# Mutating a minibinder against a Nocardioides STAS domain-containing protein

The target was a STAS domain-containing protein from Nocardioides.

Target sequence: MEEPPFASVVDPATRTVTVTGGVWGFRDVEELDRAITTASTGLTQSITLDLTRAEFLPSLGIGTLLSLRRRMRLHGADLTVVAAPGTVAHRVLMITGVEVVESDG

Starting binder: SNKRKKLIKKRLRKDLRYLKKFLRRADSDSDDDDDDDDDDDDEDIRRFYRYFKKSGPFNRRMIRALIKAVEEILEELEEEEEEE

A model of the two together, with the target as the first chain:
Amino acid sequence: MEEPPFASVVDPATRTVTVTGGVWGFRDVEELDRAITTASTGLTQSITLDLTRAEFLPSLGIGTLLSLRRRMRLHGADLTVVAAPGTVAHRVLMITGVEVVESDG
Amino acid sequence: SNKRKKLIKKRLRKDLRYLKKFLRRADSDSDDDDDDDDDDDDEDIRRFYRYFKKSGPFNRRMIRALIKAVEEILEELEEEEEEE
């Protein structure tokens, strides 16, 4: 097993979901969706997704983040995505025009 | 790490295959490539398609942007490997 499983932690004080495991396959993206949906109280509260430790984000993940952000904005909330420059995840987000906040963690 | 680069390249190649398959279906006005085929990628492909449809209208422009992004990243990783 070369791909770490999905894992995340939630800091309620900062409303931040930090991905501490991997996002490599479809199951990981489904768990990411669930983590965001839960932390945002059904997409009704703004949260931050911290991807600075994730080396990868599959193409399915891009579509999922765009869908979640759009759906959150319909409720007056927003999804802030933080990514580390130099990672593949950051590069895919930038090329596809997904707005991100840059941080090295 | 070399092992992480190999894993990322493997996943990028898989993504590229899926994106190109979806682009071909978007270019065709017919369902001549029956996507009900039961091959080893079937469940993954169906999940991928459902998420793109849920993100909004299935969009050739977005798929082409993703293909370009994946190809650029893959080329960069392969060039780094050659320098070793």

All structures and outcomes here reflect a prediction model's view of the interface, not measurements at the bench.

## Step 1: D15Y and D44V

Mutating the binder at D15Y in helix 1 and D44V in helix 2 gave a predicted loss. D15 had hydrogen-bonded to target S59, including its backbone, and D44 had rested against target F26. The mutant could not be placed reliably, so neither mutation could be singled out. The starting binder remained the working design.

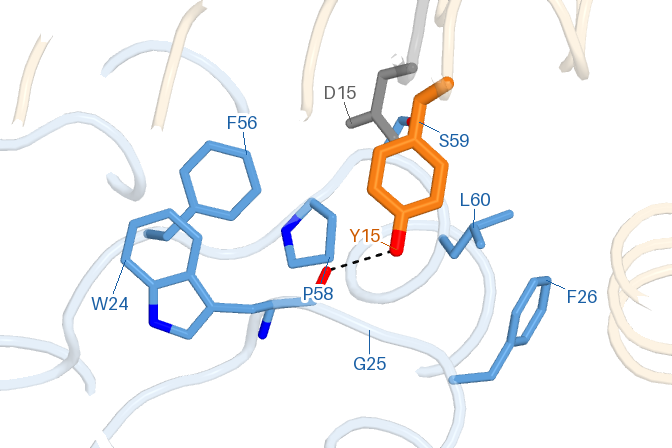
D15Y, with the old side chain gray, the new one orange, and target residues including F56, P58 and S59 blue. Each close-up shows one of several predicted models, with close polar atoms joined by dashes; a bond that most other predictions lack is treated as absent in the text.

## Step 2: R47A and S55A

The helix 2 pair R47A and S55A was predicted to be tolerated, but was not kept. R47 gave up a salt bridge with target E30, and the alanine met target F26 instead. Position 55 lost its faint contact with target S67 and R70. The salt bridge seemed dispensable, unless the mutations offset each other.

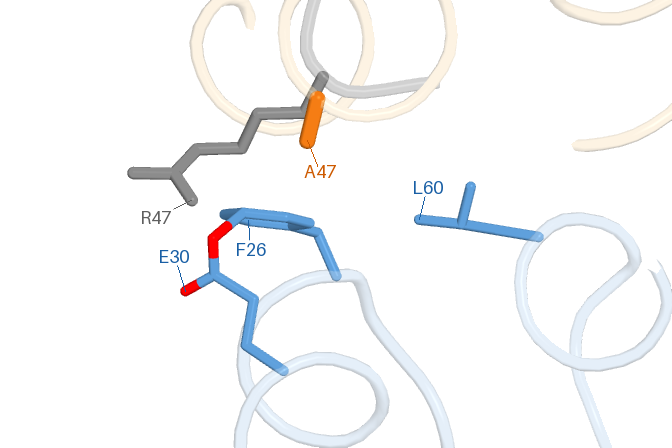
R47A beside target F26, E30 and L60.

## Step 3: E43D and F52M

Predicted binding was about the same with E43D and F52M in helix 2, and neither was adopted. Position 43 stayed off the target, while M52 only grazed target L60. Elsewhere, binder L66 reached target S59 and the bridge from R47 to target E30 disappeared, again without an evident net cost.

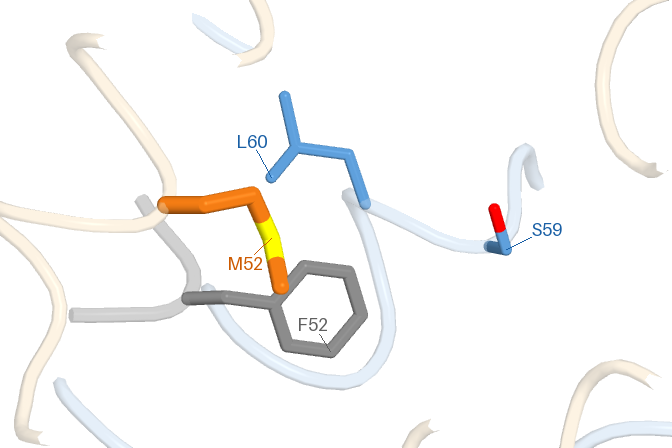
F52M near target S59 and L60.

## Step 4: R4N

R4N in helix 1 was predicted to be neutral, so R4 stayed. Arginine had lain against target E55 and formed a salt bridge; asparagine hydrogen-bonded to the same residue. An uncharged polar partner apparently sufficed.

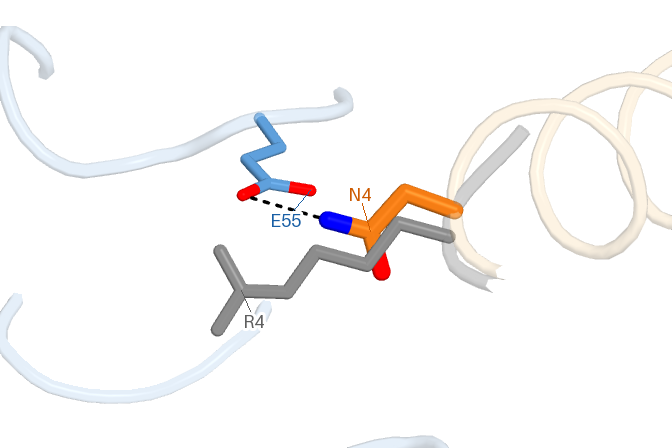
R4N with target E55.

## Step 5: I45L

I45L in helix 2 made little predicted difference and was set aside. Isoleucine had brushed target F26, whereas leucine found no lasting partner. Binder contacts elsewhere appeared at target S59, L60 and T96 and vanished at I62 and V92, perhaps an even trade.

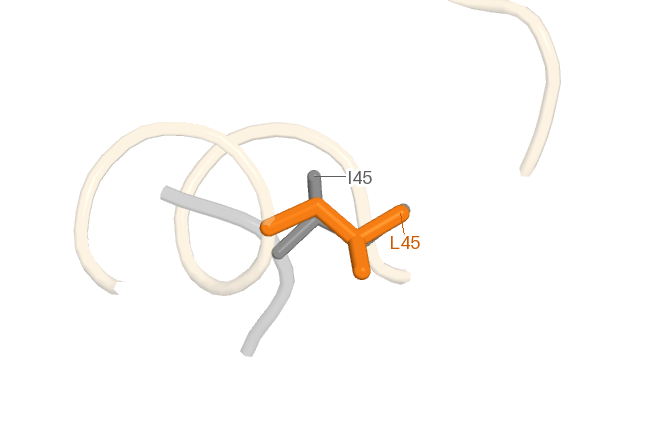
I45L, with no target residue close enough to draw.

## Step 6: E43Y

The helix 2 mutation E43Y was predicted to be tolerated and was not retained. Neither side chain held a contact with the target, which probably explained the indifference to such different chemistry. Binder D15, F22 and F52 picked up target P58, L60 and T64, respectively, to no clear benefit.

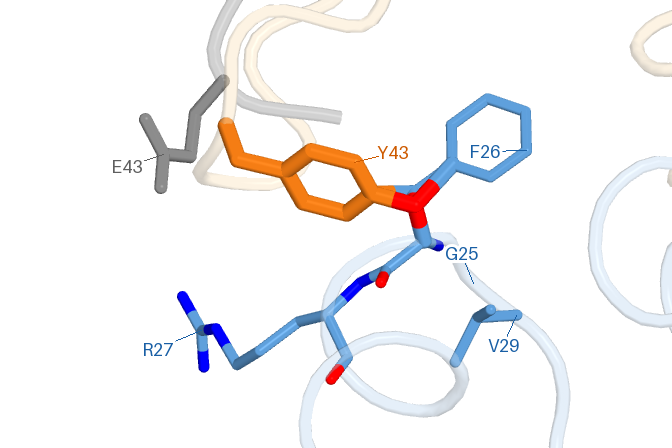
E43Y near target F26, R27 and V29, with the old binder overlaid on the new pose.

## Step 7: Y51H

With Y51H in helix 2, predicted binding held level, and the working design was unchanged. Both rings merely skimmed target D33 and T64, suggesting a peripheral position.

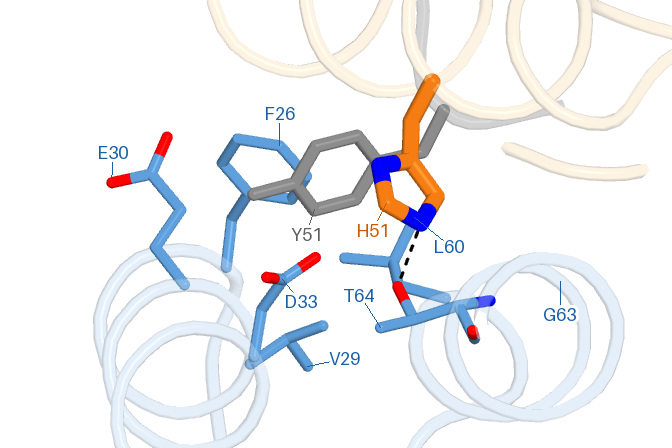
Y51H among target residues including D33 and T64.

## Step 8: F52Q

F52Q in helix 2 brought neither a predicted gain nor a loss and was left out. Phenylalanine had lacked a stable target partner, and glutamine came only lightly against target G63 and T64. Binder P57 also met target L66. As with methionine, removing the ring seemed to matter little in this background.

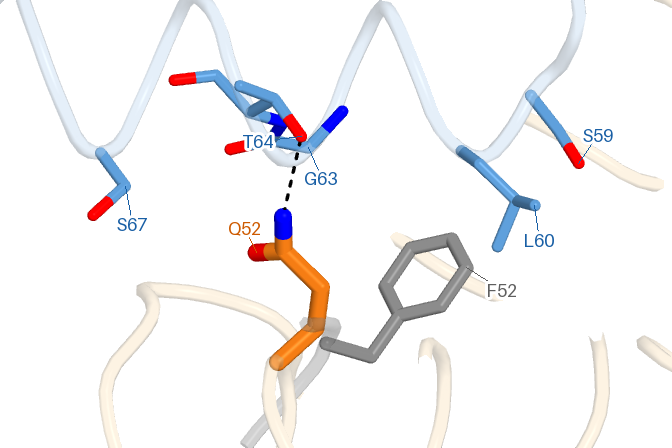
F52Q near target L60, G63, T64 and S67.

## Step 9: R11H and P57I

A binder carrying R11H in helix 1 and P57I in the loop after helix 2 was predicted to bind more tightly and became the working design. H11 replaced the salt bridge to target E3 with a hydrogen bond and close contact, while staying against target W24 and F56. Where proline had made no persistent contact, I57 settled against target L66 and S67.

Binder D15, F22 and L66 also gained contacts along target P58 to L60, though I73 lost target V92. The loop's new hydrophobic contact was a plausible contributor, but neither mutation was tested alone.

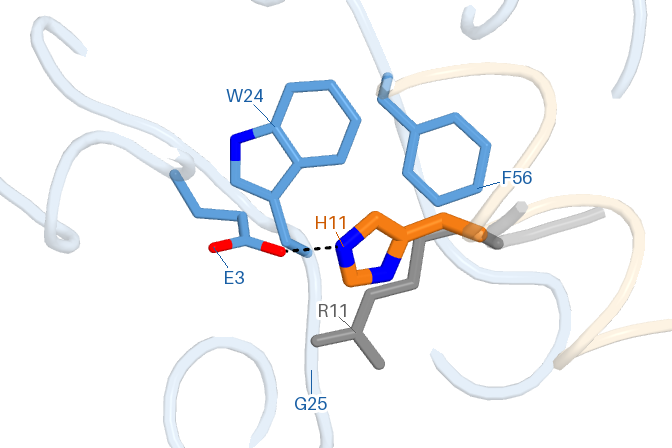
R11H with target E3, W24, G25 and F56.

## Step 10: L12K and D44F

Together, L12K in helix 1 and D44F in helix 2 were predicted to be damaging and were discarded. K12 kept the contact with target F56 and added a hydrogen bond to the backbone of target L57. F44 kept target F26 and added E30. These additions did not explain the loss; burying a charge beside F56 or crowding position 44 might have.

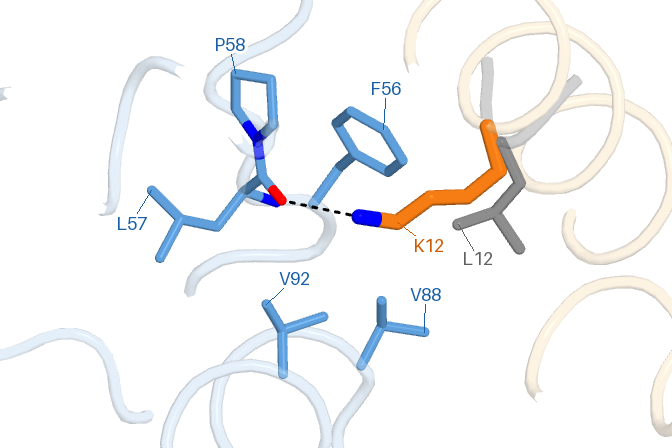
L12K among target F56, L57, P58, V88 and V92.

## Step 11: D15I and D41S

D15I in helix 1, combined with D41S in the loop before helix 2, produced a predicted loss and was dropped. I15 lay against target P58 and L60, but its side chain could not make aspartate's hydrogen bonds to target S59. Binder L19 also lost target S59, among other shifts. Position 41 engaged the target in neither form, making the missing hydrogen bonds the likelier, though unproven, cause.

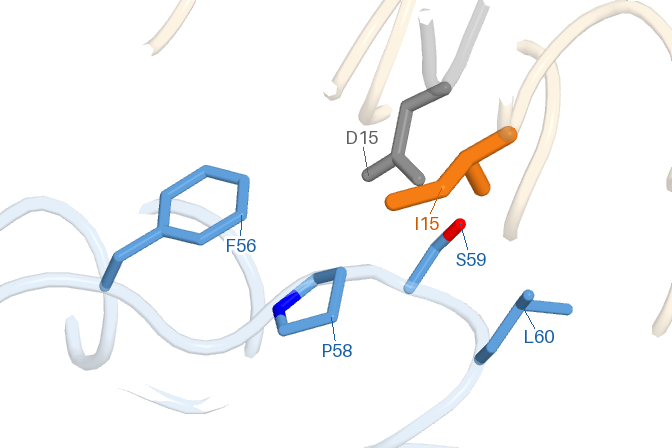
D15I beside target F56, P58, S59 and L60.

## Step 12: K10R and E76Y

The prediction hardly moved for K10R in helix 1 with E76Y in helix 3, and the working design stood. R10 preserved lysine's salt bridge to target E3, while Y76 surrendered the one to target R91. That second bridge appeared nonessential, at least in this pairing.

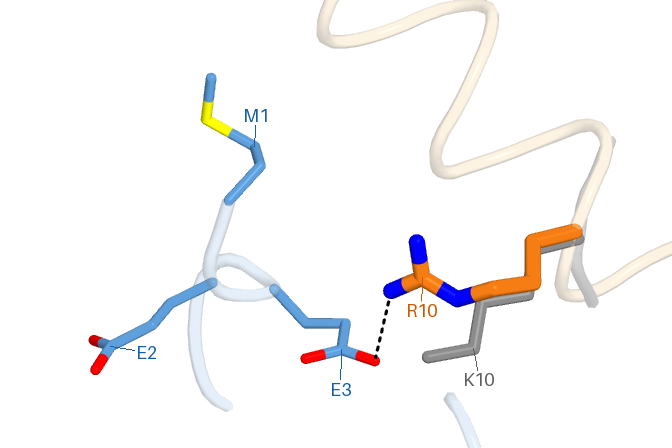
K10R near target M1, E2 and E3.

## Step 13: F48K

F48K in helix 2 was predicted to be advantageous and was carried forward. Phenylalanine had contacted target F26, V29, E30 and L60; lysine retained F26 and L60. Binder Y49 replaced F22 against target L60, and I57 reached target G63. Lysine's carbon chain may have satisfied the hydrophobic patch while its charge better suited the nearby acidic E30.

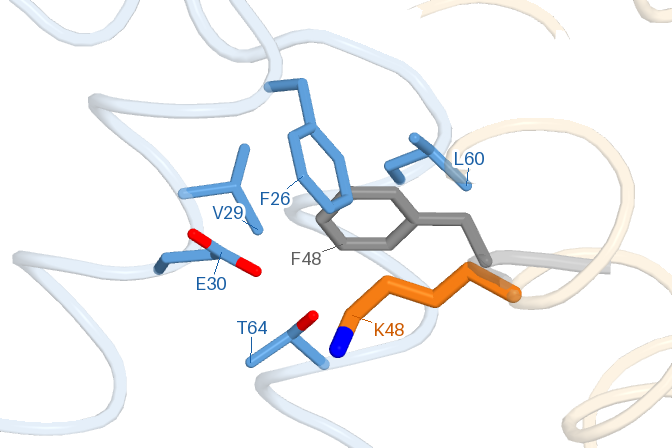
F48K among target F26, V29, E30, L60 and T64.

## Step 14: I73L

I73L in helix 3 caused a large predicted loss and was rejected. Isoleucine had touched target V88 and R91, but leucine kept only R91. Over in helix 2, D44 lost target F26, and I45 lost both F26 and L60. Moving a side-chain branch may thus have changed how the whole binder sat.

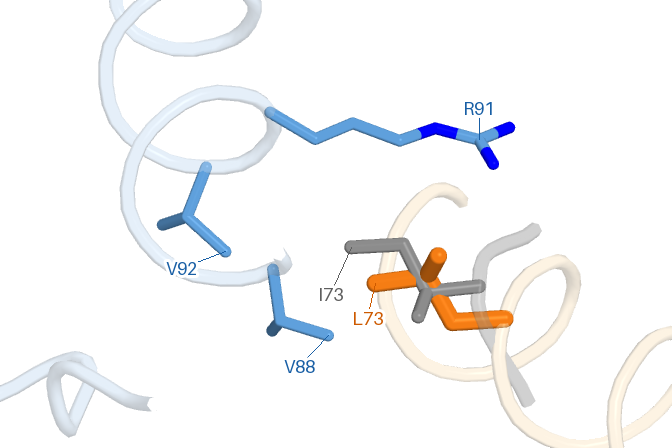
I73L with target V88, R91 and V92.

## Step 15: Y49K

The helix 2 mutant Y49K was predicted to bind more weakly, so tyrosine stayed. Both side chains lay against target L60, leaving the result unexplained by contacts alone. An aromatic ring may have covered that leucine better than a flexible, charged chain.

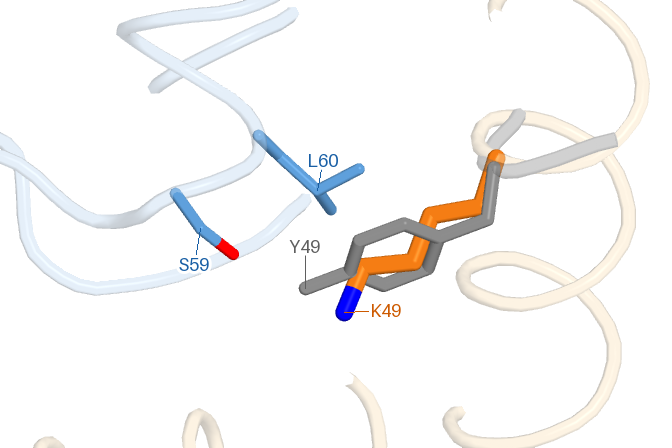
Y49K beside target S59 and L60.

## Step 16: I45V

I45V in helix 2 was predicted to be severely damaging and was not kept. Isoleucine had spanned target F26 and L60, and the shorter valine held neither. Binder D44, Y49 and I57 also lost target F26, L60 and G63, respectively. Leucine had been tolerated in step 5, perhaps because it preserved side-chain size, or because this position was then only marginally engaged.

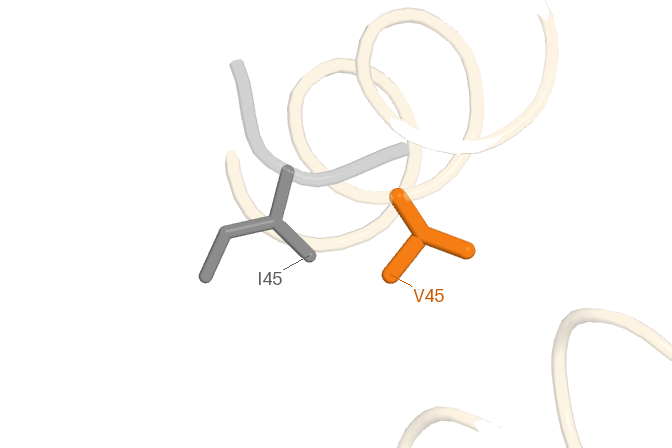
I45V, with the old binder overlaid on the new pose and no target residue near enough to show.

## Step 17: S55A

On its own, S55A in helix 2 yielded a predicted gain and entered the working design. The hydrogen bond to target R70 survived, since it came from the binder's backbone. New contacts arose elsewhere: I8 met target F56, while D41 met target F26 and formed a salt bridge with target R27.

Alanine's preference for helices may have steadied the binder. No gain had shown in step 2, where S55A came with R47A and preceded the other retained mutations, so the benefit seemed to depend on context.

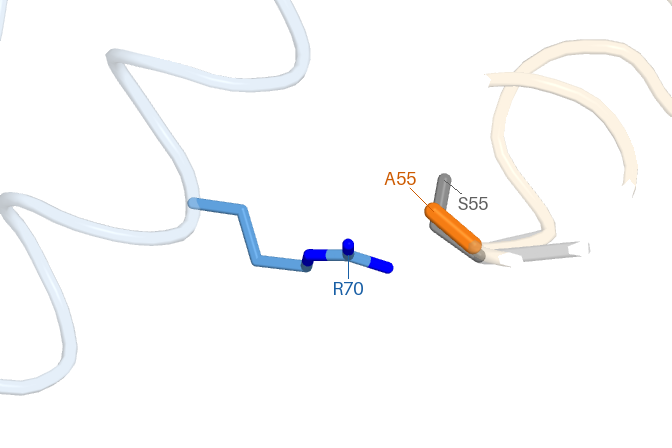
S55A with target R70.

## Step 18: H11Y and D44L

H11Y in helix 1 and D44L in helix 2 left predicted binding about unchanged and were not adopted. Y11 maintained the hydrogen bond to target E3 and the contacts with target E3, W24 and F56, but lost histidine's hydrogen bond to the W24 backbone. L44 leaned on target F26 as aspartate had.

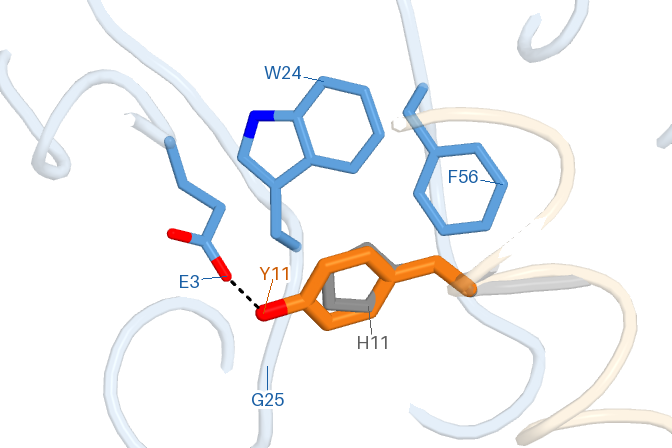
H11Y, from the double mutant, with target E3, W24, G25 and F56.

## Step 19: H11Y

H11Y alone was also predicted to be tolerated, and H11 remained. Tyrosine made the same contacts as in step 18, suggesting that either ring could serve and that the bond to the target W24 backbone was optional. The comparison also implied that D44L had done little.

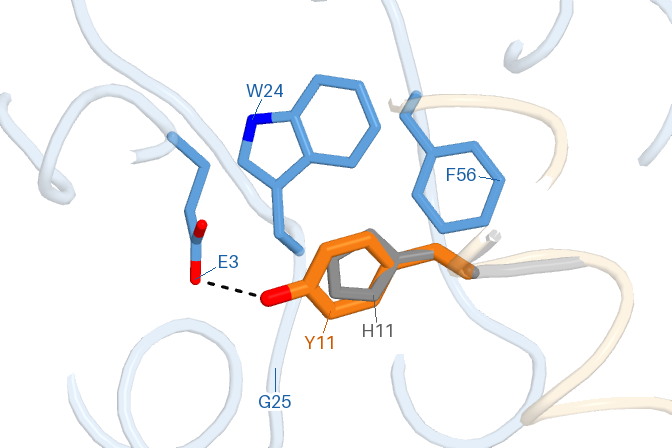
H11Y, as a single mutation, with target E3, W24, G25 and F56.

## The final design

The best design was the working design from step 17, carrying R11H, F48K, S55A and P57I. It was predicted to bind far more tightly than the starting binder, and its interface was modelled with confidence.

Final sequence: SNKRKKLIKKHLRKDLRYLKKFLRRADSDSDDDDDDDDDDDDEDIRRKYRYFKKAGIFNRRMIRALIKAVEEILEELEEEEEEE

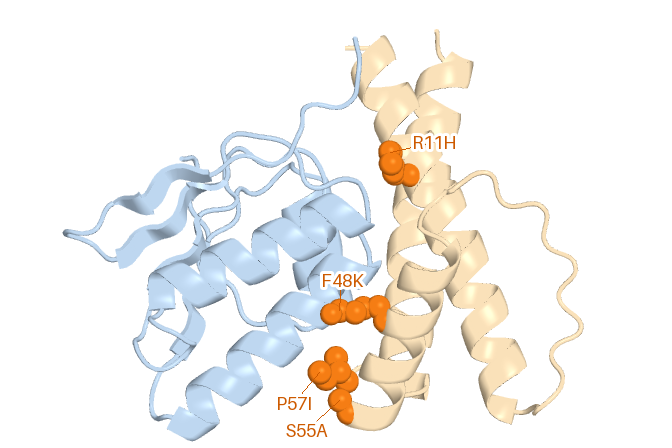
The final complex, with the target pale blue, the binder pale orange, and side chains that differ from the start as orange spheres.

## What this target wants from a binder

In binder helix 1, the predictions favored a ring, histidine or tyrosine, at position 11 against target E3, W24 and F56, and aspartate at 15 to hydrogen-bond with target S59. Hydrophobic L7, I8 and L12 covered the patch around target W24 and F56.

In helix 2, they favored isoleucine at 45 across target F26 and L60, tyrosine at 49 against L60, and alanine at 55. Lysine suited position 48, where in the final model it touched target L60 and formed a salt bridge with target E30. Beyond that helix, isoleucine at 57, introduced together with H11, reached target G63, L66, S67 and R70. In helix 3, isoleucine was strongly preferred to leucine at 73, against target V88 and R91.

The predictions argued most strongly against I45V and I73L, conservative as both looked, and also against Y49K. Replacing D15 with a bulky uncharged residue, or introducing K12 or F44, looked risky, although that evidence came only from paired mutations. Positions 4, 43, 51 and 52 accepted the mutations tried, and the salt bridges from R4, R47 and E76 appeared less important than a close hydrophobic fit.